# Fitting a nanobody to antibiotic biosynthesis monooxygenase

How does a binder grip a surface where acidic side chains, oily aromatic rings and exposed backbone lie close together? This site on antibiotic biosynthesis monooxygenase, built from helices and loops, poses that problem for a nanobody. All structures and binding outcomes here are computed, and none is measured.

Target sequence: MIDRIWHGWTTRENADEYERLLREEILPSFADADNDGYRGARILRREADADEVEFVTILRFDSVESVKRFAGEEYRDAHVPDAAREVLKRYDDRARHYEVREEREY

Starting nanobody: QLQLVESGGGLVQAGGSMRLSCAASGTISPYVMGWHRQAPGKQRELVAKIFAERPEYDDSVKGRFTISRDNTKNTVYLQMNSLKVEDTAVYYCAAWPVFRPEPDYWGQGTQVTVSS

Predicted structure:
Amino acid sequence: MIDRIWHGWTTRENADEYERLLREEILPSFADADNDGYRGARILRREADADEVEFVTILRFDSVESVKRFAGEEYRDAHVPDAAREVLKRYDDRARHYEVREEREY
Amino acid sequence: QLQLVESGGGLVQAGGSMRLSCAASGTISPYVMGWHRQAPGKQRELVAKIFAERPEYDDSVKGRFTISRDNTKNTVYLQMNSLKVEDTAVYYCAAWPVFRPEPDYWGQGTQVTVSS
């Protein structure tokens, strides 16, 4: 299992629109047939310093090969959709990939 | 996999109008849909794209071309008005997931010829 983690920040004014864009447009677009090995998504939101809201996107995949099917061969580079660039204040230019070593639910 | 088939091309006089259609073999709602064109001796170039309800256009066609989609019919359209001889090209329908930098699926193309 691989977690793909990416960070973006909005202003307070743009935060609700970015969250709506993720929930209603971006995440649903991941339902294509070439998404084999994509297992789920988690979106985190945190009020940061004064005019910033941080968003973390955590996508789960079976393997790096599944990440490549999703993001292409240069999978570490973040391709930010135009609509997201319009509302993001700043964001990471790369995503980080982590091997999931343990998960517990109580 | 998603198959794309263009139709509606042909011969038209300069200043005229033409509408291209692109029928998809499956659901298009999750994709960026686009039209590209390739003129003789030139590289294929993006003309218009649409993600959800958000169209974007190359500067050379702004105000003359309109991209639209009908997700219930799995069809994408390109309305071309005020056609110029320079618009003569093969027009290709394309589709890609929003996080991909380039199209994954292409149609076979349809010829548009604008005569003076």

Numbering runs sequentially along each chain, with no antibody scheme. At the start, the binder's CDR1 loop touches target Ser29, CDR2 faces acids including target Glu25 and Asp82, and CDR3 reaches target Phe30 and Phe70. Each variant makes its swaps in the running best, initially this starting nanobody.

## Phe51Ile and Arg54Ala

Problem: Which way does affinity move with Phe51Ile and Arg54Ala in CDR2?

Solution: Downward, in the prediction, so the starting design stays. Phe51 rests against target Glu25 and Ser29, while Arg54 forms salt bridges with target Glu17 and Glu25. Without the ring and the charge, the variant has no reliable modelled placement. Either loss could be responsible.

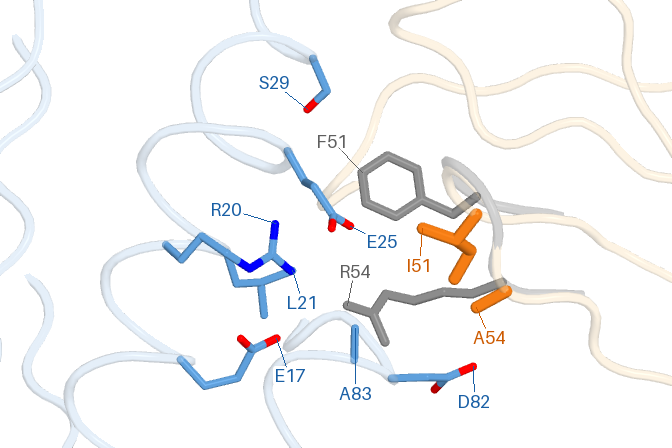
Phe51Ile and Arg54Ala laid onto the earlier pose near target Glu17, Glu25 and Ser29, with old side chains gray, new ones orange and target residues blue. Each close-up shows one of several predicted models, with close polar atoms joined by dashes; the text follows the consensus of the predictions, so the two can differ.

## Pro97Lys

Problem: Would we regret ordering Pro97Lys in CDR3?

Solution: No, predicted binding improves, and this becomes the running best. Proline makes no steady contact, whereas lysine hydrogen-bonds to target Asn35 and the backbone of target Asp34 and Arg69. Its long, amine-tipped side chain plausibly reaches polar groups that proline cannot, though freeing the loop's backbone may also help.

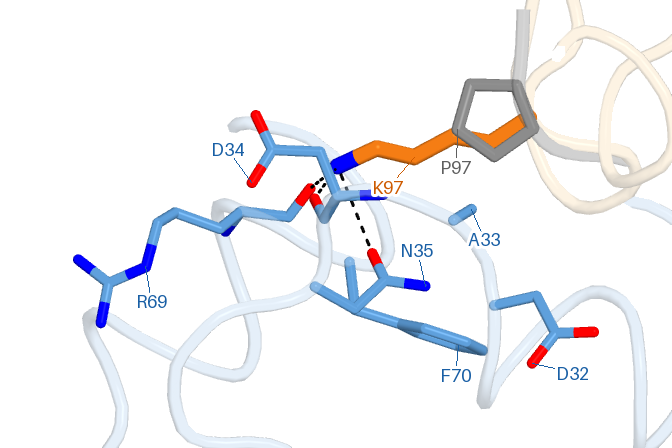
Pro97Lys beside target Asp34, Asn35 and Arg69.

## Arg100Tyr and Pro101Met

Problem: Do Arg100Tyr and Pro101Met in CDR3 weaken or strengthen the grip?

Solution: They weaken the predicted grip and are dropped. Arg100 hydrogen-bonds to the backbone of target Arg69 and Phe70, and through its own backbone to target His79. Of these bonds, tyrosine keeps only that to Arg69. Methionine touches target His79 as proline does, so the lost bonds are a likely, unisolated cause.

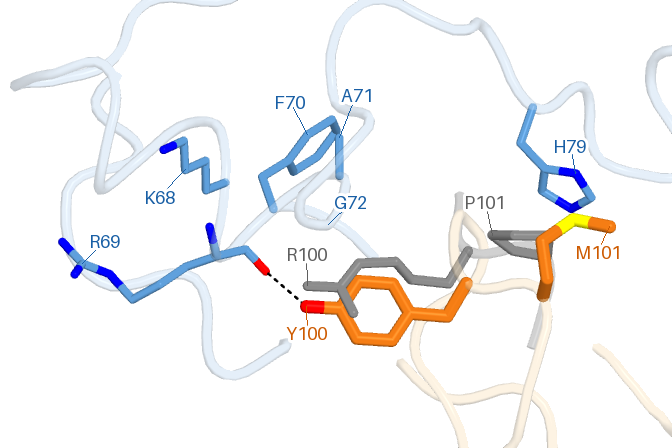
Arg100Tyr and Pro101Met beside target Arg69, Phe70 and His79.

## Tyr31Phe and Phe99Leu

Problem: Does a variant with Tyr31Phe in CDR1 and Phe99Leu in CDR3 retain, exceed or fall short of the running best's binding?

Solution: It roughly retains it in the prediction, and neither swap is kept. Phe31 still touches target Ala33 but lacks the hydroxyl that bonds to the backbone of target Asp34. Leu99 still meets target Phe30 and Phe70, suggesting that this position needs no aromatic ring.

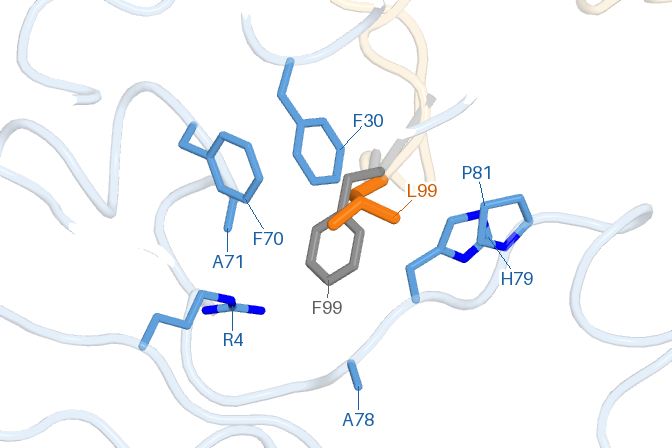
Phe99Leu near target Phe30, Phe70 and Pro81.

## Pro30Trp and Tyr31Ile

Problem: With Pro30Trp and Tyr31Ile in CDR1, does the binder hold on any differently?

Solution: Yes, its predicted hold is far weaker, so the running best stands. Pro30 nestles against target Ser29, Asp32 and Ala33, with Tyr31 also on Ala33. The variant finds no dependable pose. Tryptophan may be too bulky, although losing the tyrosine could contribute.

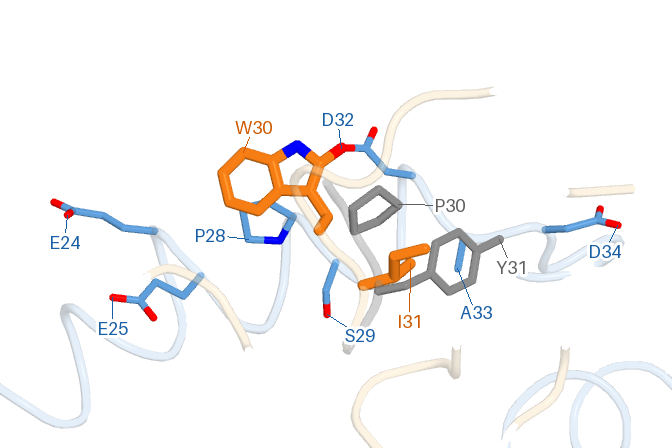
Pro30Trp and Tyr31Ile near target Ser29, Asp32 and Ala33.

## Pro30Asn and Arg54Tyr

Problem: Where does affinity go with Pro30Asn and Arg54Tyr?

Solution: Sharply downward, as computed, and both swaps are discarded. The variant gives up proline's rigid fit against the target and arginine's salt bridge to target Glu25. Its placement is too uncertain to show which matters more.

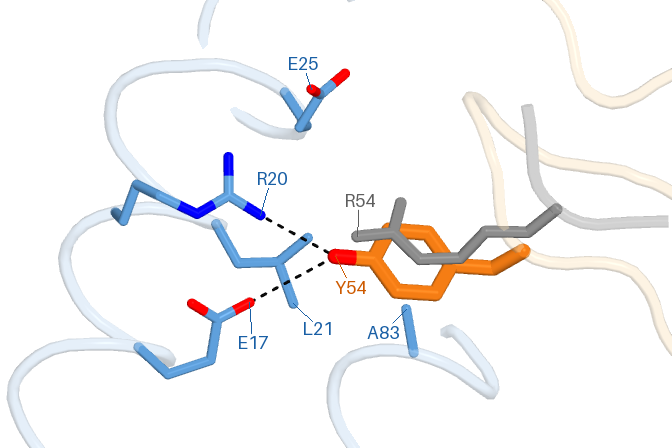
Arg54Tyr near target Arg20, Glu25 and Ala83.

## Pro30Leu and Phe99Tyr

Problem: Is Pro30Leu with Phe99Tyr an order we would regret?

Solution: Probably, since predicted binding is much worse, and the pair is dropped. Leu30 touches target Ser29 but loses proline's backbone hydrogen bond to it and its contacts with target Asp32 and Ala33. Binder Tyr31 and Lys97 also lose their bonds to target Asp34. Tyr99 gains one to target Asn35, apparently too little compensation.

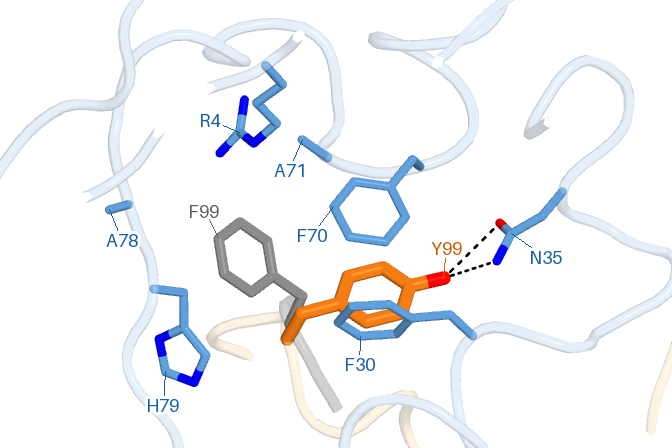
Phe99Tyr near target Phe30, Asn35 and Phe70.

## Lys49Glu and Lys97Ile

Problem: Do Lys49Glu in CDR2 and Lys97Ile in CDR3 tighten or loosen the grip?

Solution: They loosen the modelled grip greatly, so both lysines stay. Lys49 pairs with target Asp82, which glutamate would be expected to repel, and isoleucine cannot make Lys97's side-chain hydrogen bonds. No trustworthy pose emerges to separate these effects.

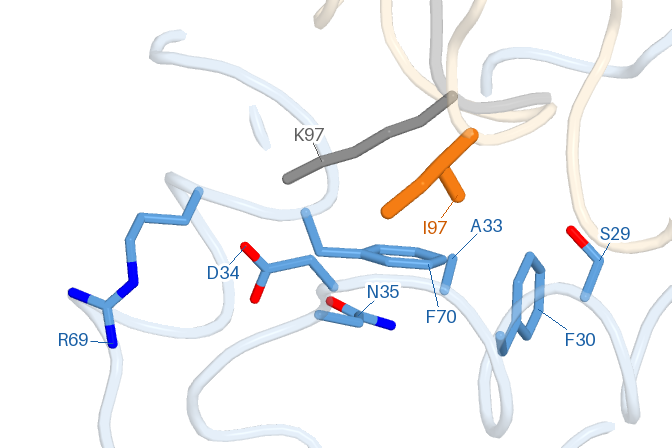
Lys97Ile near target Asp34, Asn35 and Arg69.

## Glu53Asp and Phe99Ser

Problem: Does Glu53Asp in CDR2 with Phe99Ser in CDR3 match, exceed or trail the running best?

Solution: It far exceeds it in predicted binding, and both swaps carry forward. Neither acid at position 53 makes steady contact. Ser99 still touches target Phe30 and Phe70 and adds a hydrogen bond to the latter's backbone. A small hydroxyl-bearing side chain may satisfy a polar group that a ring can only cover.

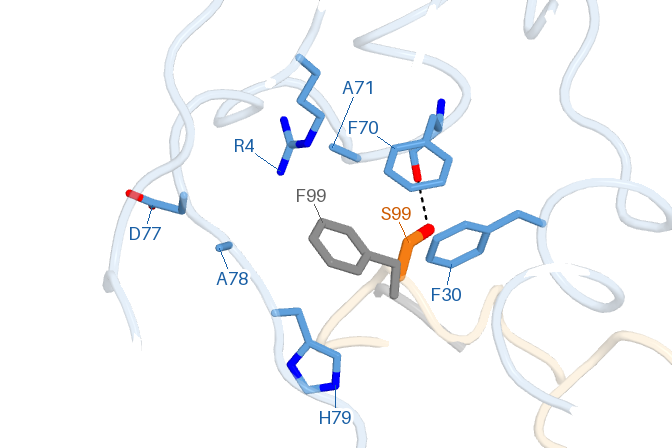
Phe99Ser near target Phe30, Phe70 and Ala71.

## Ser99Phe

Problem: If we swap in Ser99Phe alone, does the hold change?

Solution: Yes, the predicted hold is far weaker, so serine stays. Phenylalanine adds contact with target Pro81 but forfeits the bond to target Phe70. Because binder Asp53 remains, this points to serine as the main source of the preceding gain.

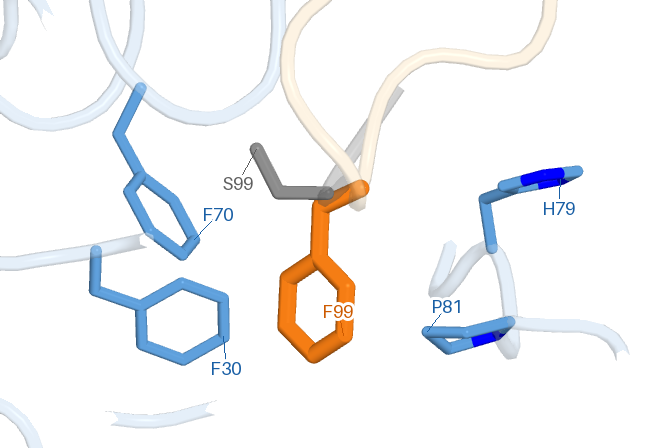
Ser99Phe near target Phe30, Phe70 and Pro81.

## Phe51His and Ser99Ile

Problem: In which direction do Phe51His and Ser99Ile move affinity?

Solution: Downward, by prediction, and neither is kept. His51 loses the contact with target Ser29 and only grazes target Pro81. Ile99 adds contact with target Ala71 and Pro81 but lacks serine's bond to target Phe70. Extra nonpolar contact seemingly fails to offset these losses.

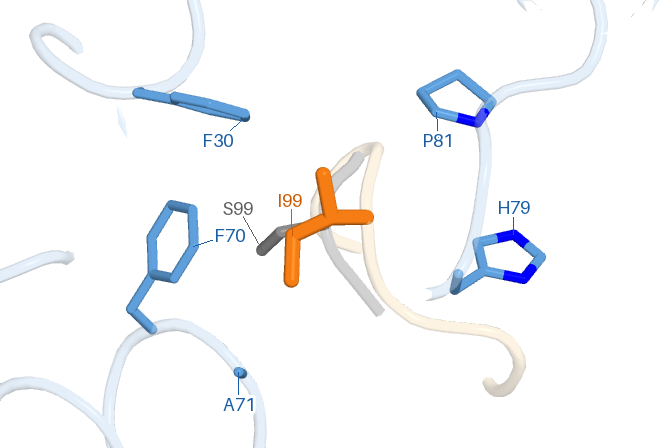
Ser99Ile near target Phe70, Ala71 and Pro81.

## Pro101Leu

Problem: Would ordering Pro101Leu be cause for regret?

Solution: Not really, as predicted binding is about unchanged, and proline stays. Proline lies against target His79, which leucine merely brushes. That side-chain contact therefore seems to contribute little.

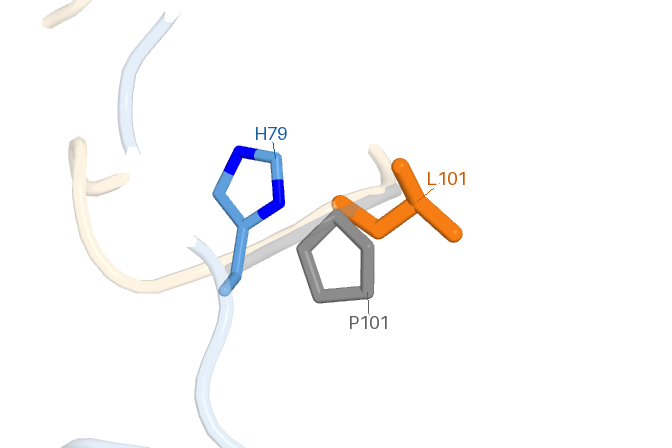
Pro101Leu beside target His79.

## Lys97Pro and Ser99Phe

Problem: Do Lys97Pro and Ser99Phe strengthen or weaken the grip?

Solution: They weaken the computed grip severely and are set aside. Pro97 only skims target Ala33 and Asn35, losing lysine's hydrogen bonds, while Phe99 loses the bond to target Phe70. This agrees with the single swaps at both positions.

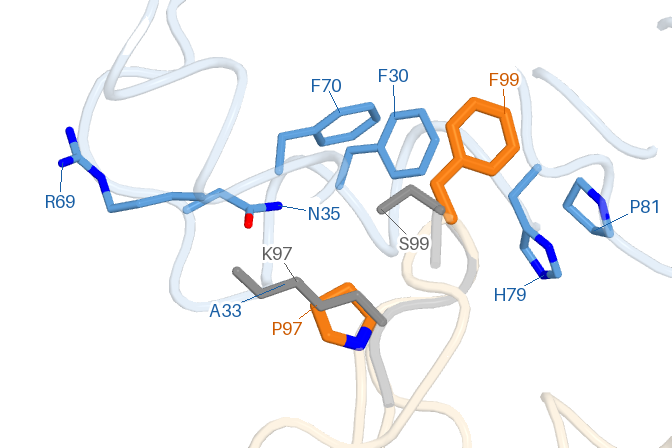
Lys97Pro and Ser99Phe near target Asn35, Arg69 and Phe70.

## Arg54Lys and Ser99Thr

Problem: Does Arg54Lys with Ser99Thr retain, exceed or fall short of the running best's binding?

Solution: It falls short in the prediction and is dropped. Lys54 pairs with target Glu86, whereas arginine pairs with target Glu25. Thr99 keeps serine's contacts, including the hydrogen bond. The changed salt bridge or threonine's extra methyl could be costly, but the contacts do not settle which.

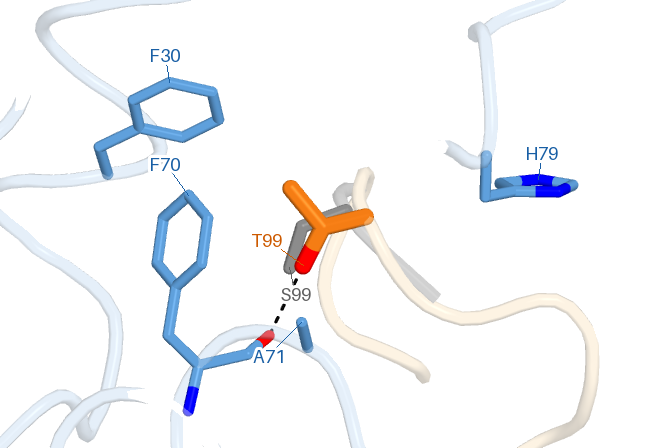
Ser99Thr near target Phe30 and Phe70.

## Arg54His and Glu56Arg

Problem: With Arg54His and Glu56Arg in CDR2, does the binder hold on differently?

Solution: Yes, it is predicted to hold better and becomes the running best. His54 hydrogen-bonds to target Glu25 without arginine's positive charge near target Arg20. Glu56 sits near the like charges of target Asp82 and Glu86, whereas Arg56 forms salt bridges with both. Each swap plausibly relieves repulsion, so neither earns sole credit.

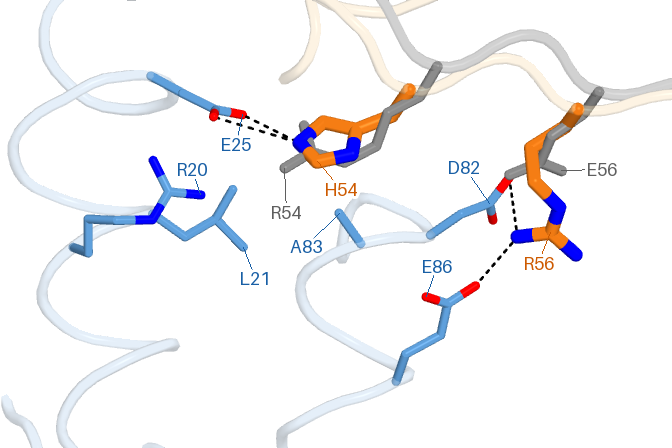
Arg54His and Glu56Arg near target Arg20, Glu25, Asp82 and Glu86.

## Phe51Trp and Asp53Arg

Problem: Which way does affinity shift with Phe51Trp and Asp53Arg?

Solution: Downward, as modelled, so the running best stands. Tryptophan gains target Leu21, Pro81 and Ala83 but loses target Ser29. Arg53 removes a like charge near target Glu25 yet finds no steady partner. These contacts do not clearly explain the decline, though the larger ring may fit less comfortably.

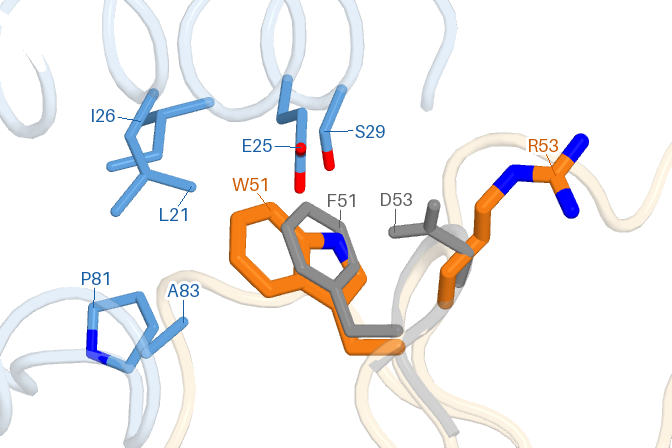
Phe51Trp and Asp53Arg near target Leu21, Glu25 and Ser29.

## Arg56Tyr and Trp96Thr

Problem: Would we regret ordering Arg56Tyr in CDR2 with Trp96Thr in CDR3?

Solution: Not really, since predicted binding stays about level, though neither swap is adopted. Tyr56 gives up the salt bridges and scarcely reaches target Asp82, while neither residue at position 96 makes steady contact. The earlier gain may thus owe more to removing binder Glu56, or to His54, than to those bridges.

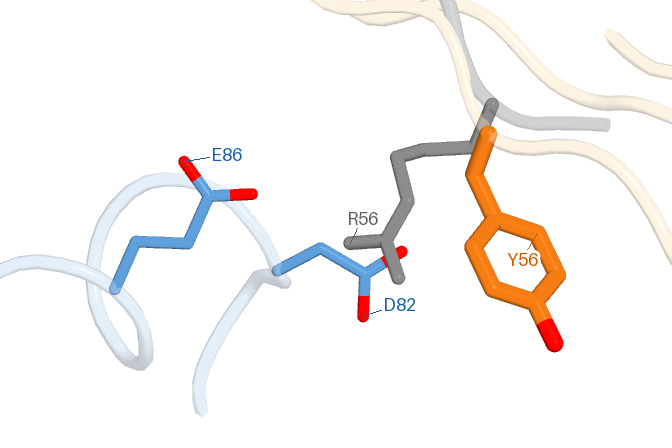
Arg56Tyr beside target Asp82 and Glu86.

## Phe51Val and Pro101Leu

Problem: Do Phe51Val and Pro101Leu loosen or tighten the grip?

Solution: They loosen the predicted grip greatly and are discarded. Phe51 spans target Glu25, Ile26 and Ser29, and the variant cannot be placed reliably. Since Pro101Leu alone is about neutral in an earlier running best, valine's shorter reach is the likelier cause.

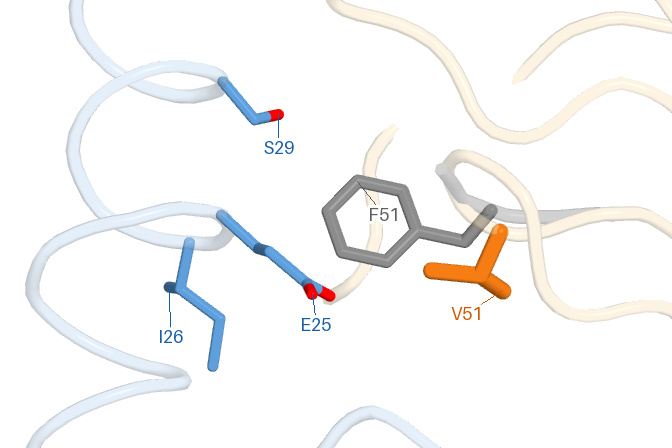
Phe51Val laid onto the earlier pose near target Glu25, Ile26 and Ser29.

## What this target wants from a binder

The overall best carries Glu53Asp, Arg54His, Glu56Arg, Pro97Lys and Phe99Ser, and is predicted to bind far better than the start.

Final sequence: QLQLVESGGGLVQAGGSMRLSCAASGTISPYVMGWHRQAPGKQRELVAKIFADHPRYDDSVKGRFTISRDNTKNTVYLQMNSLKVEDTAVYYCAAWKVSRPEPDYWGQGTQVTVSS

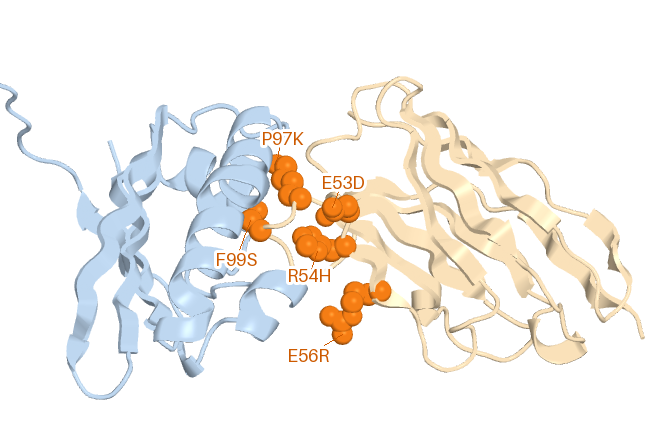
The final complex, with the target pale blue, the binder pale orange and side chains that differ from the start as orange spheres.

The predictions most clearly favor CDR3 side chains that hydrogen-bond to the target's backbone: a long lysine at binder position 97 and a small serine at 99. Arg100 appears to serve similarly, though its evidence comes from a paired swap.

Paired swaps also suggest keeping the binder's compact Pro30 and medium-sized aromatic Phe51 against the helix around target Ser29. Near the target's acids, the predictions favor a positive Lys49, a hydrogen-bonding His54 and a non-acidic residue at 56. Binder positions 96 and 101 look more tolerant.

They argue against acids facing target Asp82, replacing binder Pro30, resizing the ring at 51, and trading serine's hydrogen bond at 99 for hydrophobic bulk.